Our target was the bacterial blue copper oxidase CueO, possibly just one domain of it.

Target sequence: MPALPVARRRTLTLTGDISGASGAGVRFFIDGKLFDADRIDTEVEAGTVEEWRFVNVTDVFQHPMHIHVNPFQVIDVKGIPPGDTTWQTDPDIWWDTFRVPPNGEFTLRTYFRPDAPGKTVYHCHILPHEDNGMMGNLLINPPPGTPGNPSRAGGAAR

Starting binder: QRYYRLPYLRVFREDDGTFKLVASYRDGESRIYKVIEEKDPDKLYAGARQMFDKLNEEYLERVLKELDKALQ

The two are predicted to dock like this:
Amino acid sequence: MPALPVARRRTLTLTGDISGASGAGVRFFIDGKLFDADRIDTEVEAGTVEEWRFVNVTDVFQHPMHIHVNPFQVIDVKGIPPGDTTWQTDPDIWWDTFRVPPNGEFTLRTYFRPDAPGKTVYHCHILPHEDNGMMGNLLINPPPGTPGNPSRAGGAAR
Amino acid sequence: QRYYRLPYLRVFREDDGTFKLVASYRDGESRIYKVIEEKDPDKLYAGARQMFDKLNEEYLERVLKELDKALQ
């Protein structure tokens, strides 16, 4: 992990409707929204470190959250079921997928590497959950002060 | 409509000042989820009152408690 300050801390909530009470059938939500191919849900700057807190409001599912492009370290986990020894919580491990405990949460720290700007996704890695809405679009802007992001050209401390 | 017990209610404050309220409650056999995003805490509170049919004083107190936590 680069020795950079955390540029942004975000909370993403995970909810679901398995009974169809919402009238839309079985659905899974990030921040109360279904996946929309035309919507950017999270926008970040390449070359920055962020912390993302996944909060699982569903009490019967674990959600293995997968983030494309950049791996992450898990710095905190809450709600591991008592006696479940299958959770690896060493903060030095790099993941591309990590389970959010039922009615629990985890916080990741990731570095959006400067050489990989563009549009990507994050989603639950359980296929029925992904297929039924639990995915978001992530836009990684080019580093500040580059041709694609001139807002900080020459102004940042070096 | 009946007053419902909320099994889950939290308010998060994001770095940009946005409040995220997330709640879940049972309606018979069904579990209902509600999410509200607002920058103005008064609008968040008003949204919570509108979103929950027959909200009782216990739920209102929990919303205010969560807002106080998020403002600290």

Every structure and binding effect described here was predicted by computation, not measured.

## Glu14 to serine

We began with E14S. The binder's Glu14, on its first strand, lay against the target's Arg10 and Thr11, with hydrogen bonds to Thr11 that included its backbone. The change seemed to hurt predicted binding badly compared with the starting design, our reference. No reliable complex emerged, perhaps because serine was too short to make those contacts.

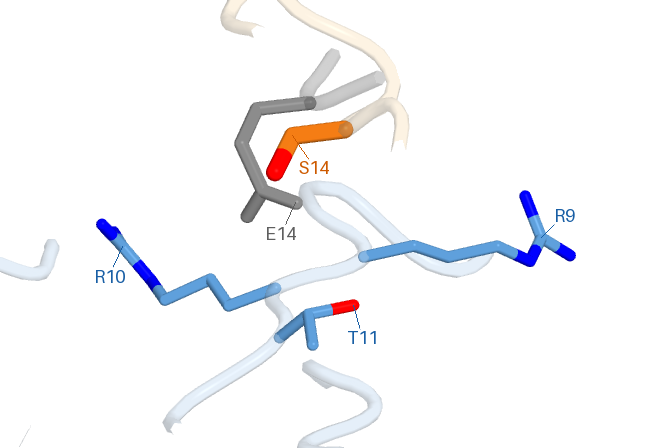
E14S near the target's Arg9, Arg10 and Thr11, with the old side chain gray, the new one orange and the target's residues blue. These views use one predicted model apiece and draw its polar contacts as dashes; the description keeps to bonds found in a majority of the models.

## Glu37 to lysine

E37K reversed a charge on the binder's third strand, where Glu37 sat near the target's similarly negative Asp31. This variant showed a loss in computed affinity. The new lysine lay near the target's Lys33, so it probably traded one repulsion for another.

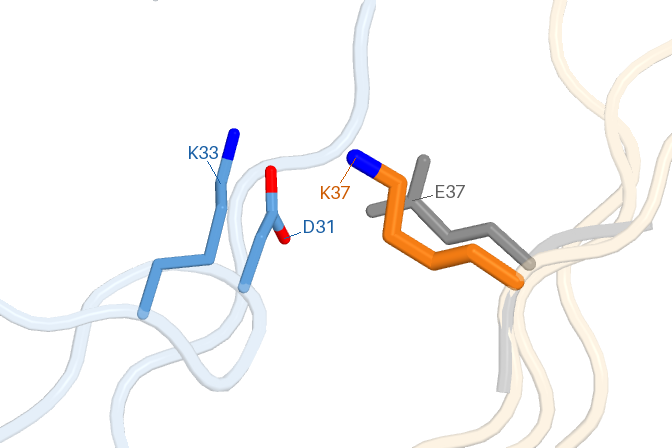
E37K with the target's Asp31 and Lys33.

## Val22 to glutamine

On the binder's second strand, Val22 nestled against the target's Thr13 and Val57. With V22Q, the complex was predicted to form far less readily. The binder's placement became uncertain, and a longer, polar side chain may have suited that small contact poorly.

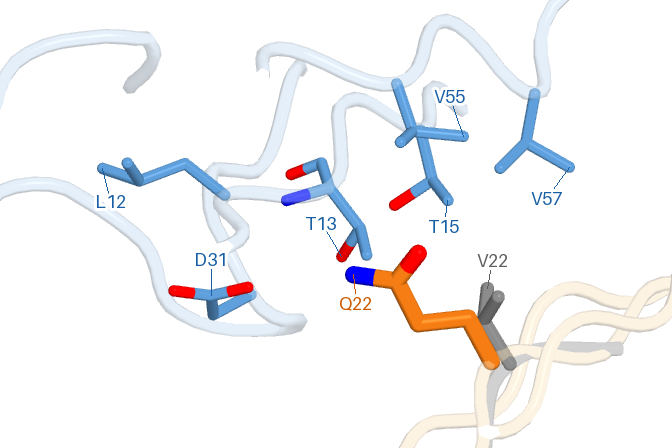
V22Q laid onto the reference's pose, with the target's Leu12, Thr13, Thr15, Asp31, Val55 and Val57.

## Lys20 to arginine

Nearby, K20R replaced a binder lysine that hydrogen-bonded to the target's Thr11 backbone and formed a salt bridge with its Asp31. According to the prediction, this made the binder much worse at holding the target, with no dependable pose. Arginine kept the charge, so I suspect its broad, flat tip could not serve both partners.

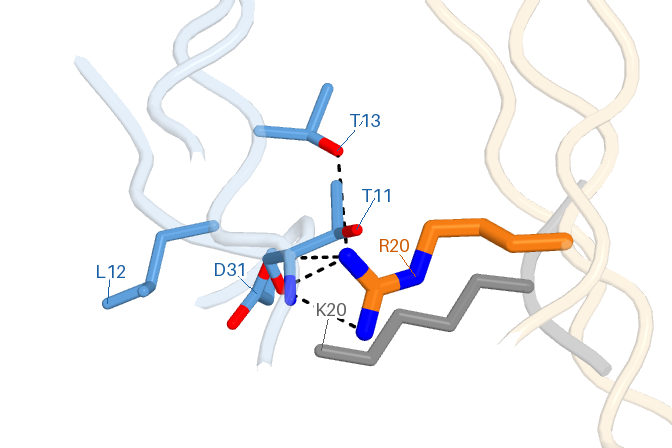
K20R with the target's Thr11, Leu12, Thr13 and Asp31.

## Phe12 to tyrosine

F12Y added a hydroxyl to a ring on the binder's first strand that rested on the target's Thr11, Thr13, Arg53 and Val55. Afterward, the modelled affinity was far lower, and the complex was uncertain. The hydroxyl may have lacked room or a hydrogen-bonding partner.

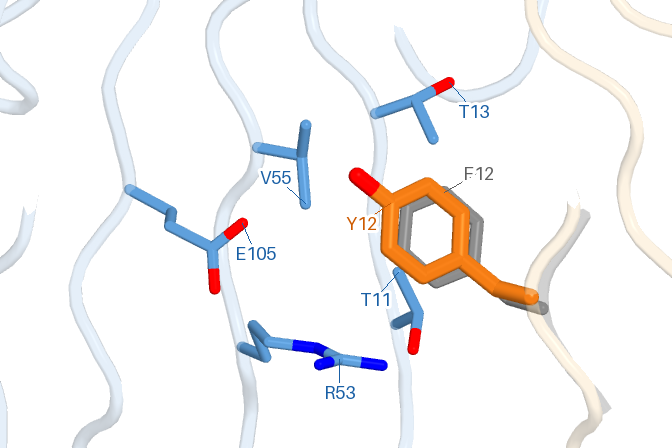
F12Y with the target's Thr11, Thr13, Arg53, Val55 and Glu105.

## Val22 to aspartate

V22D put a charge where the binder's valine met the target's Thr13 and Val57. In predicted binding, this variant was far inferior to the reference. It had no convincing pose, plausibly because taking a carboxylate out of water to face nonpolar groups is costly.

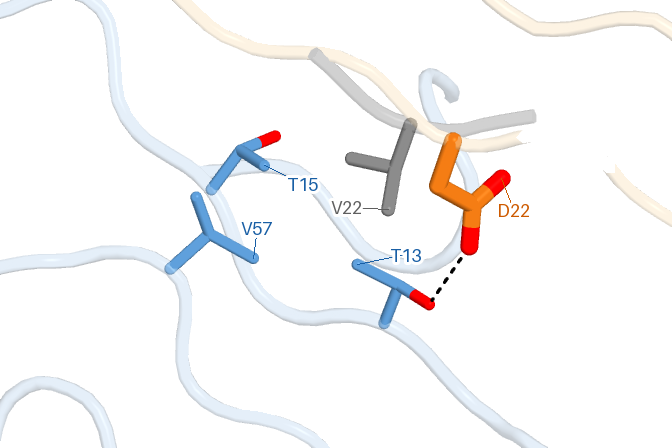
V22D with the target's Thr13, Thr15 and Val57.

## Arg31 to lysine

R31K altered the binder's third strand, where Arg31 formed a salt bridge with the target's Asp59. The replacement seemed to do essentially nothing to predicted binding, and the reference kept its arginine. Lysine made the same bridge, suggesting that either positive group would serve here.

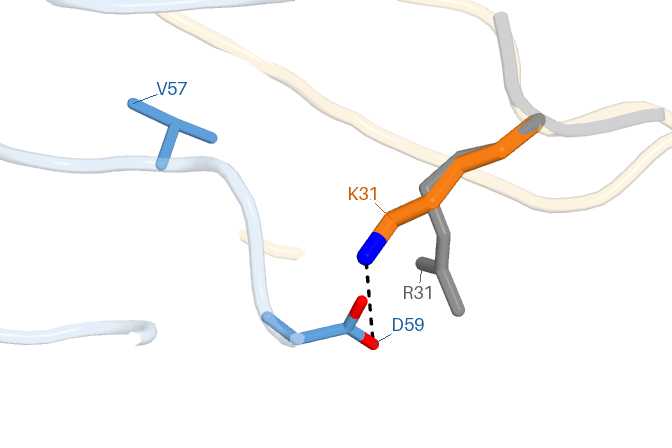
R31K with the target's Val57 and Asp59.

## Phe12 to threonine

F12T removed the binder's ring from the target's Thr11, Thr13, Arg53 and Val55. The variant suffered a large loss in computed affinity and could not be placed reliably. Threonine presumably covered too little of the patch. Taken with tyrosine, that pointed to a need for a broad, entirely nonpolar side chain.

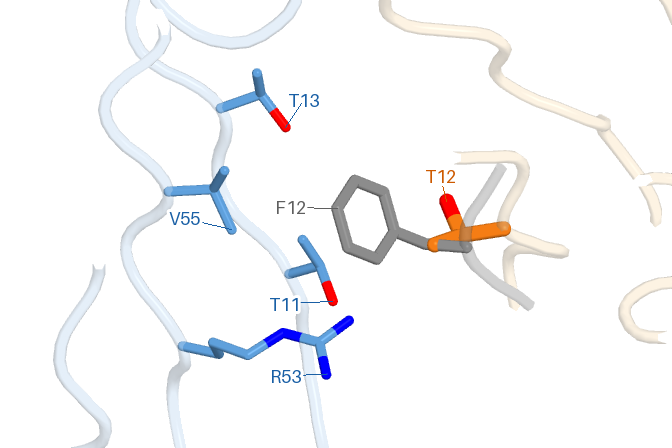
F12T with the target's Thr11, Thr13, Arg53 and Val55.

## Asp15 to glutamate

D15E lengthened a binder loop residue that touched the target's Arg8 and Arg9 and hydrogen-bonded to the Arg9 backbone. The complex was expected to form less readily. Yet glutamate kept all those contacts, so they did not explain the loss.

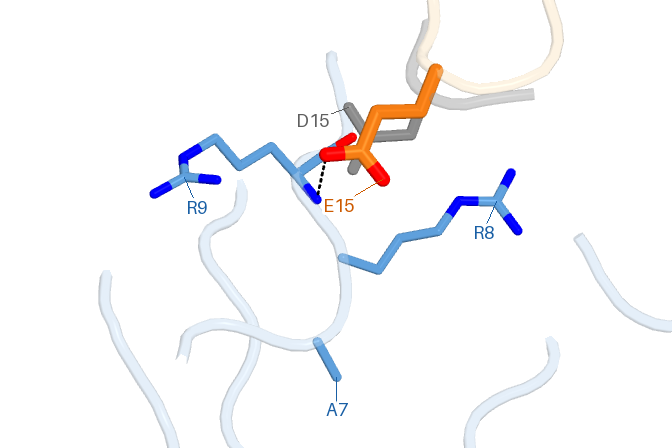
D15E with the target's Ala7, Arg8 and Arg9.

## Glu14 to glycine

E14G removed the side chain from the binder residue that lay along the target's Arg10 and bonded to its Thr11. The prediction made this binder much worse at holding the target, and left its position in doubt. Glycine offered almost nothing to pack with, and may also have loosened the strand.

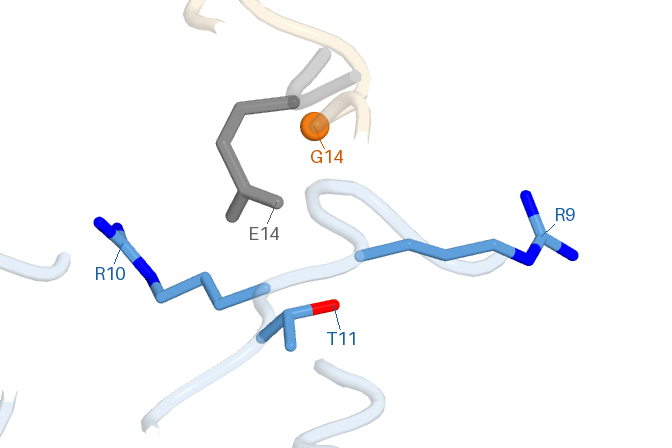
E14G with the target's Arg9, Arg10 and Thr11.

## Glu14 to asparagine

What about an amide at that same contact with the target's Arg10 and Thr11? After E14N, the predicted affinity was far lower, again without a trustworthy complex. Serine, glycine and asparagine are all shorter than glutamate and uncharged, so reach, charge or both probably mattered.

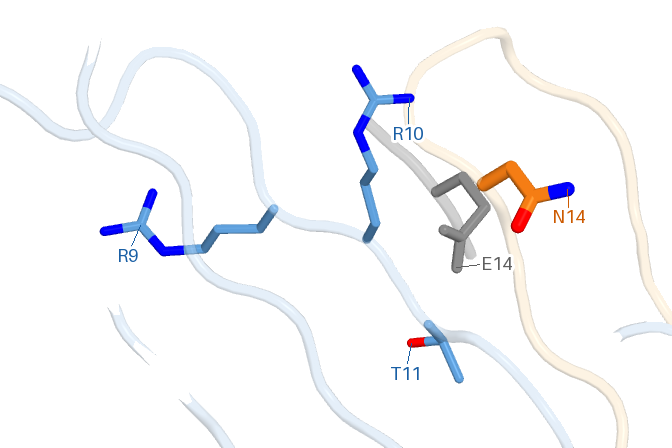
E14N with the target's Arg9, Arg10 and Thr11.

## Val22 to threonine

V22T kept the branched shape of the binder's valine against the target's Thr13 and Val57, but exchanged a methyl for a hydroxyl. Its modelled binding was inferior to that of the reference. Threonine still touched Val57 but lost Thr13. Keeping the shape likely softened the cost of polarity, since glutamine and aspartate had fared worse.

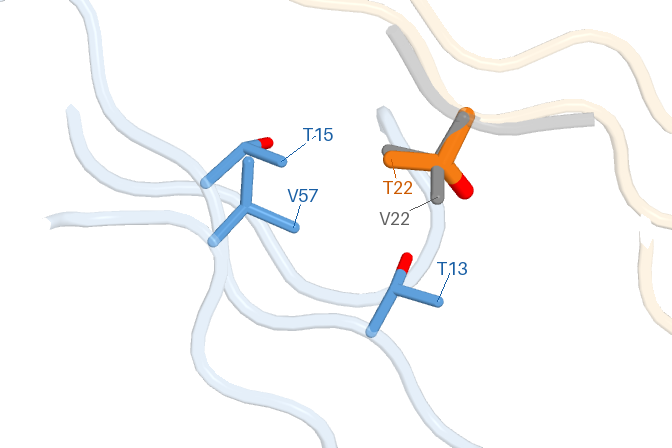
V22T with the target's Thr13, Thr15 and Val57.

## Asp15 to asparagine

D15N neutralized the binder's aspartate, which lay against the target's Arg8 and Arg9 and bonded to the latter's backbone. This seemed to hurt predicted binding severely, and no pose was secure. Glutamate had cost less, so negative charge probably mattered most beside these arginines, with length a secondary concern.

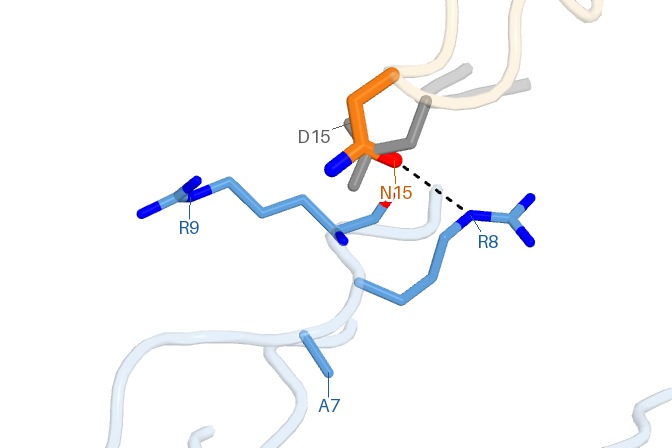
D15N with the target's Ala7, Arg8 and Arg9.

## Pro7 to leucine

P7L changed a residue on the binder's first strand that had no consistent contact with the target. The variant showed a gain in computed affinity and became the reference. Leucine made no lasting contact either, so any explanation had to be indirect. Proline lacks a backbone NH and fits strands poorly, and replacing it may have steadied the strand carrying Tyr8, Phe12 and Glu14.

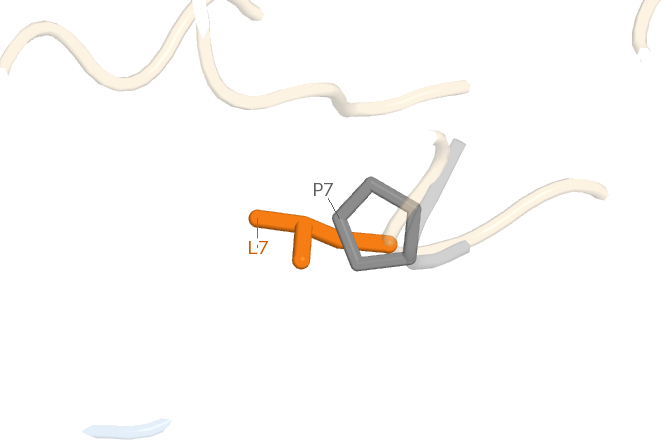
P7L, with no target residue close enough to be drawn.

## Val22 to leucine

With Leu7 in place, V22L enlarged the binder's side chain facing the target's Thr13 and Val57 while keeping it nonpolar. The complex was predicted to form far less readily than the reference's, and its arrangement was unclear. Alongside the three polar replacements, this suggested that the site needed valine's compact shape as well as its hydrophobicity.

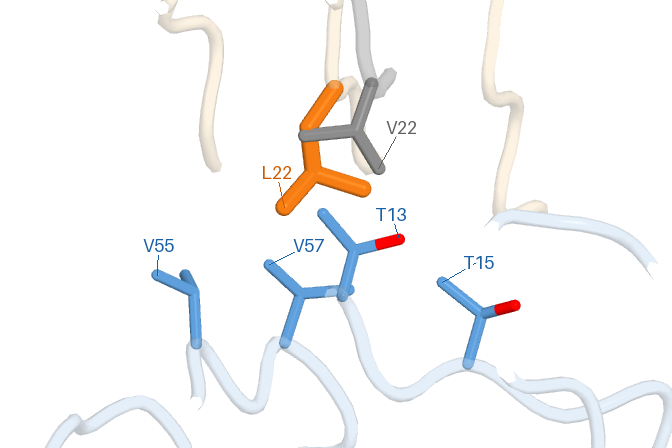
V22L with the target's Thr13, Thr15, Val55 and Val57.

## Val35 to tyrosine

V35Y, also made with Leu7 in place, changed a valine on the binder's third strand that touched the target's Asp31 and Gly32. According to the prediction, it made the binder better at holding the target, and it was carried forward. Tyrosine touched the same two loop residues, so new partners did not explain the gain. Its ring may have covered them more fully, as glycine leaves the backbone accessible.

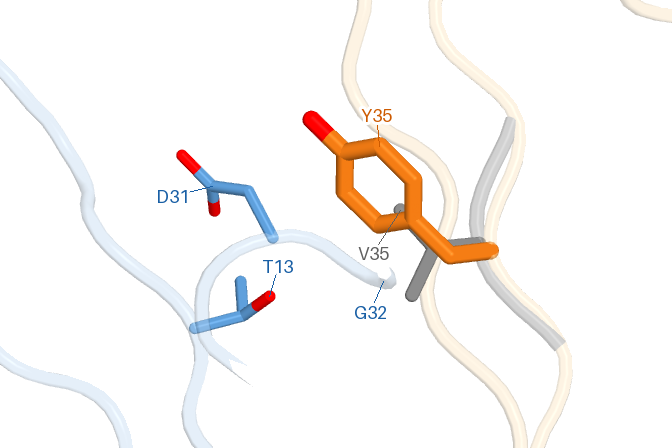
V35Y with the target's Thr13, Asp31 and Gly32.

## What the target wanted

The best design was P7L/V35Y, predicted to bind far better than the starting binder and modelled with a confident interface.

Final binder: QRYYRLLYLRVFREDDGTFKLVASYRDGESRIYKYIEEKDPDKLYAGARQMFDKLNEEYLERVLKELDKALQ

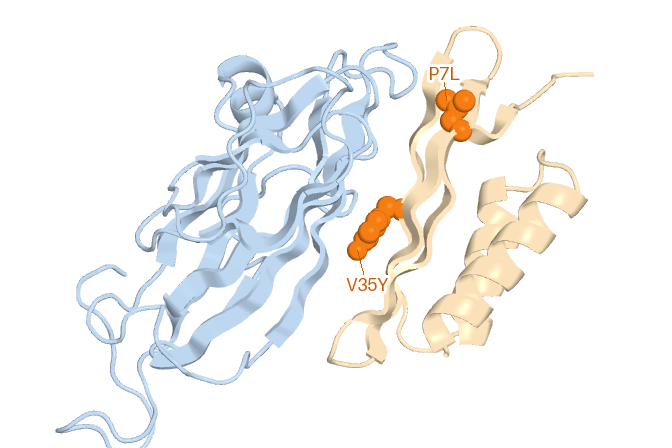
The whole final complex, with the target pale blue, the binder pale orange and the side chains that differ from the start as orange spheres.

So what should you take away? The predictions favored a closely fitted nonpolar center, with the binder's Phe12 on the target's Thr11, Thr13, Arg53 and Val55, and its Val22 on the target's Thr13 and Val57. Around that, they favored the binder's Glu14 and Asp15 along the target's Arg8 to Thr11, and its Lys20 linking the target's Thr11 backbone and Asp31. Either arginine or lysine served at binder position 31, opposite the target's Asp59.

Other contacts persisted but were never varied. The binder's Tyr8 and Tyr33 both touched the target's Val57, while its Arg10 and Asp16 formed salt bridges with the target's Glu105 and Arg8, respectively.

The predicted gains came from leucine at binder position 7, off the interface, and tyrosine at 35, over the target's Asp31 and Gly32. The predictions argued against polarity or a change of size at binder positions 12 and 22, shorter neutral residues at 14, a longer or neutral residue at 15, arginine at 20, and lysine at 37 beside the target's Lys33.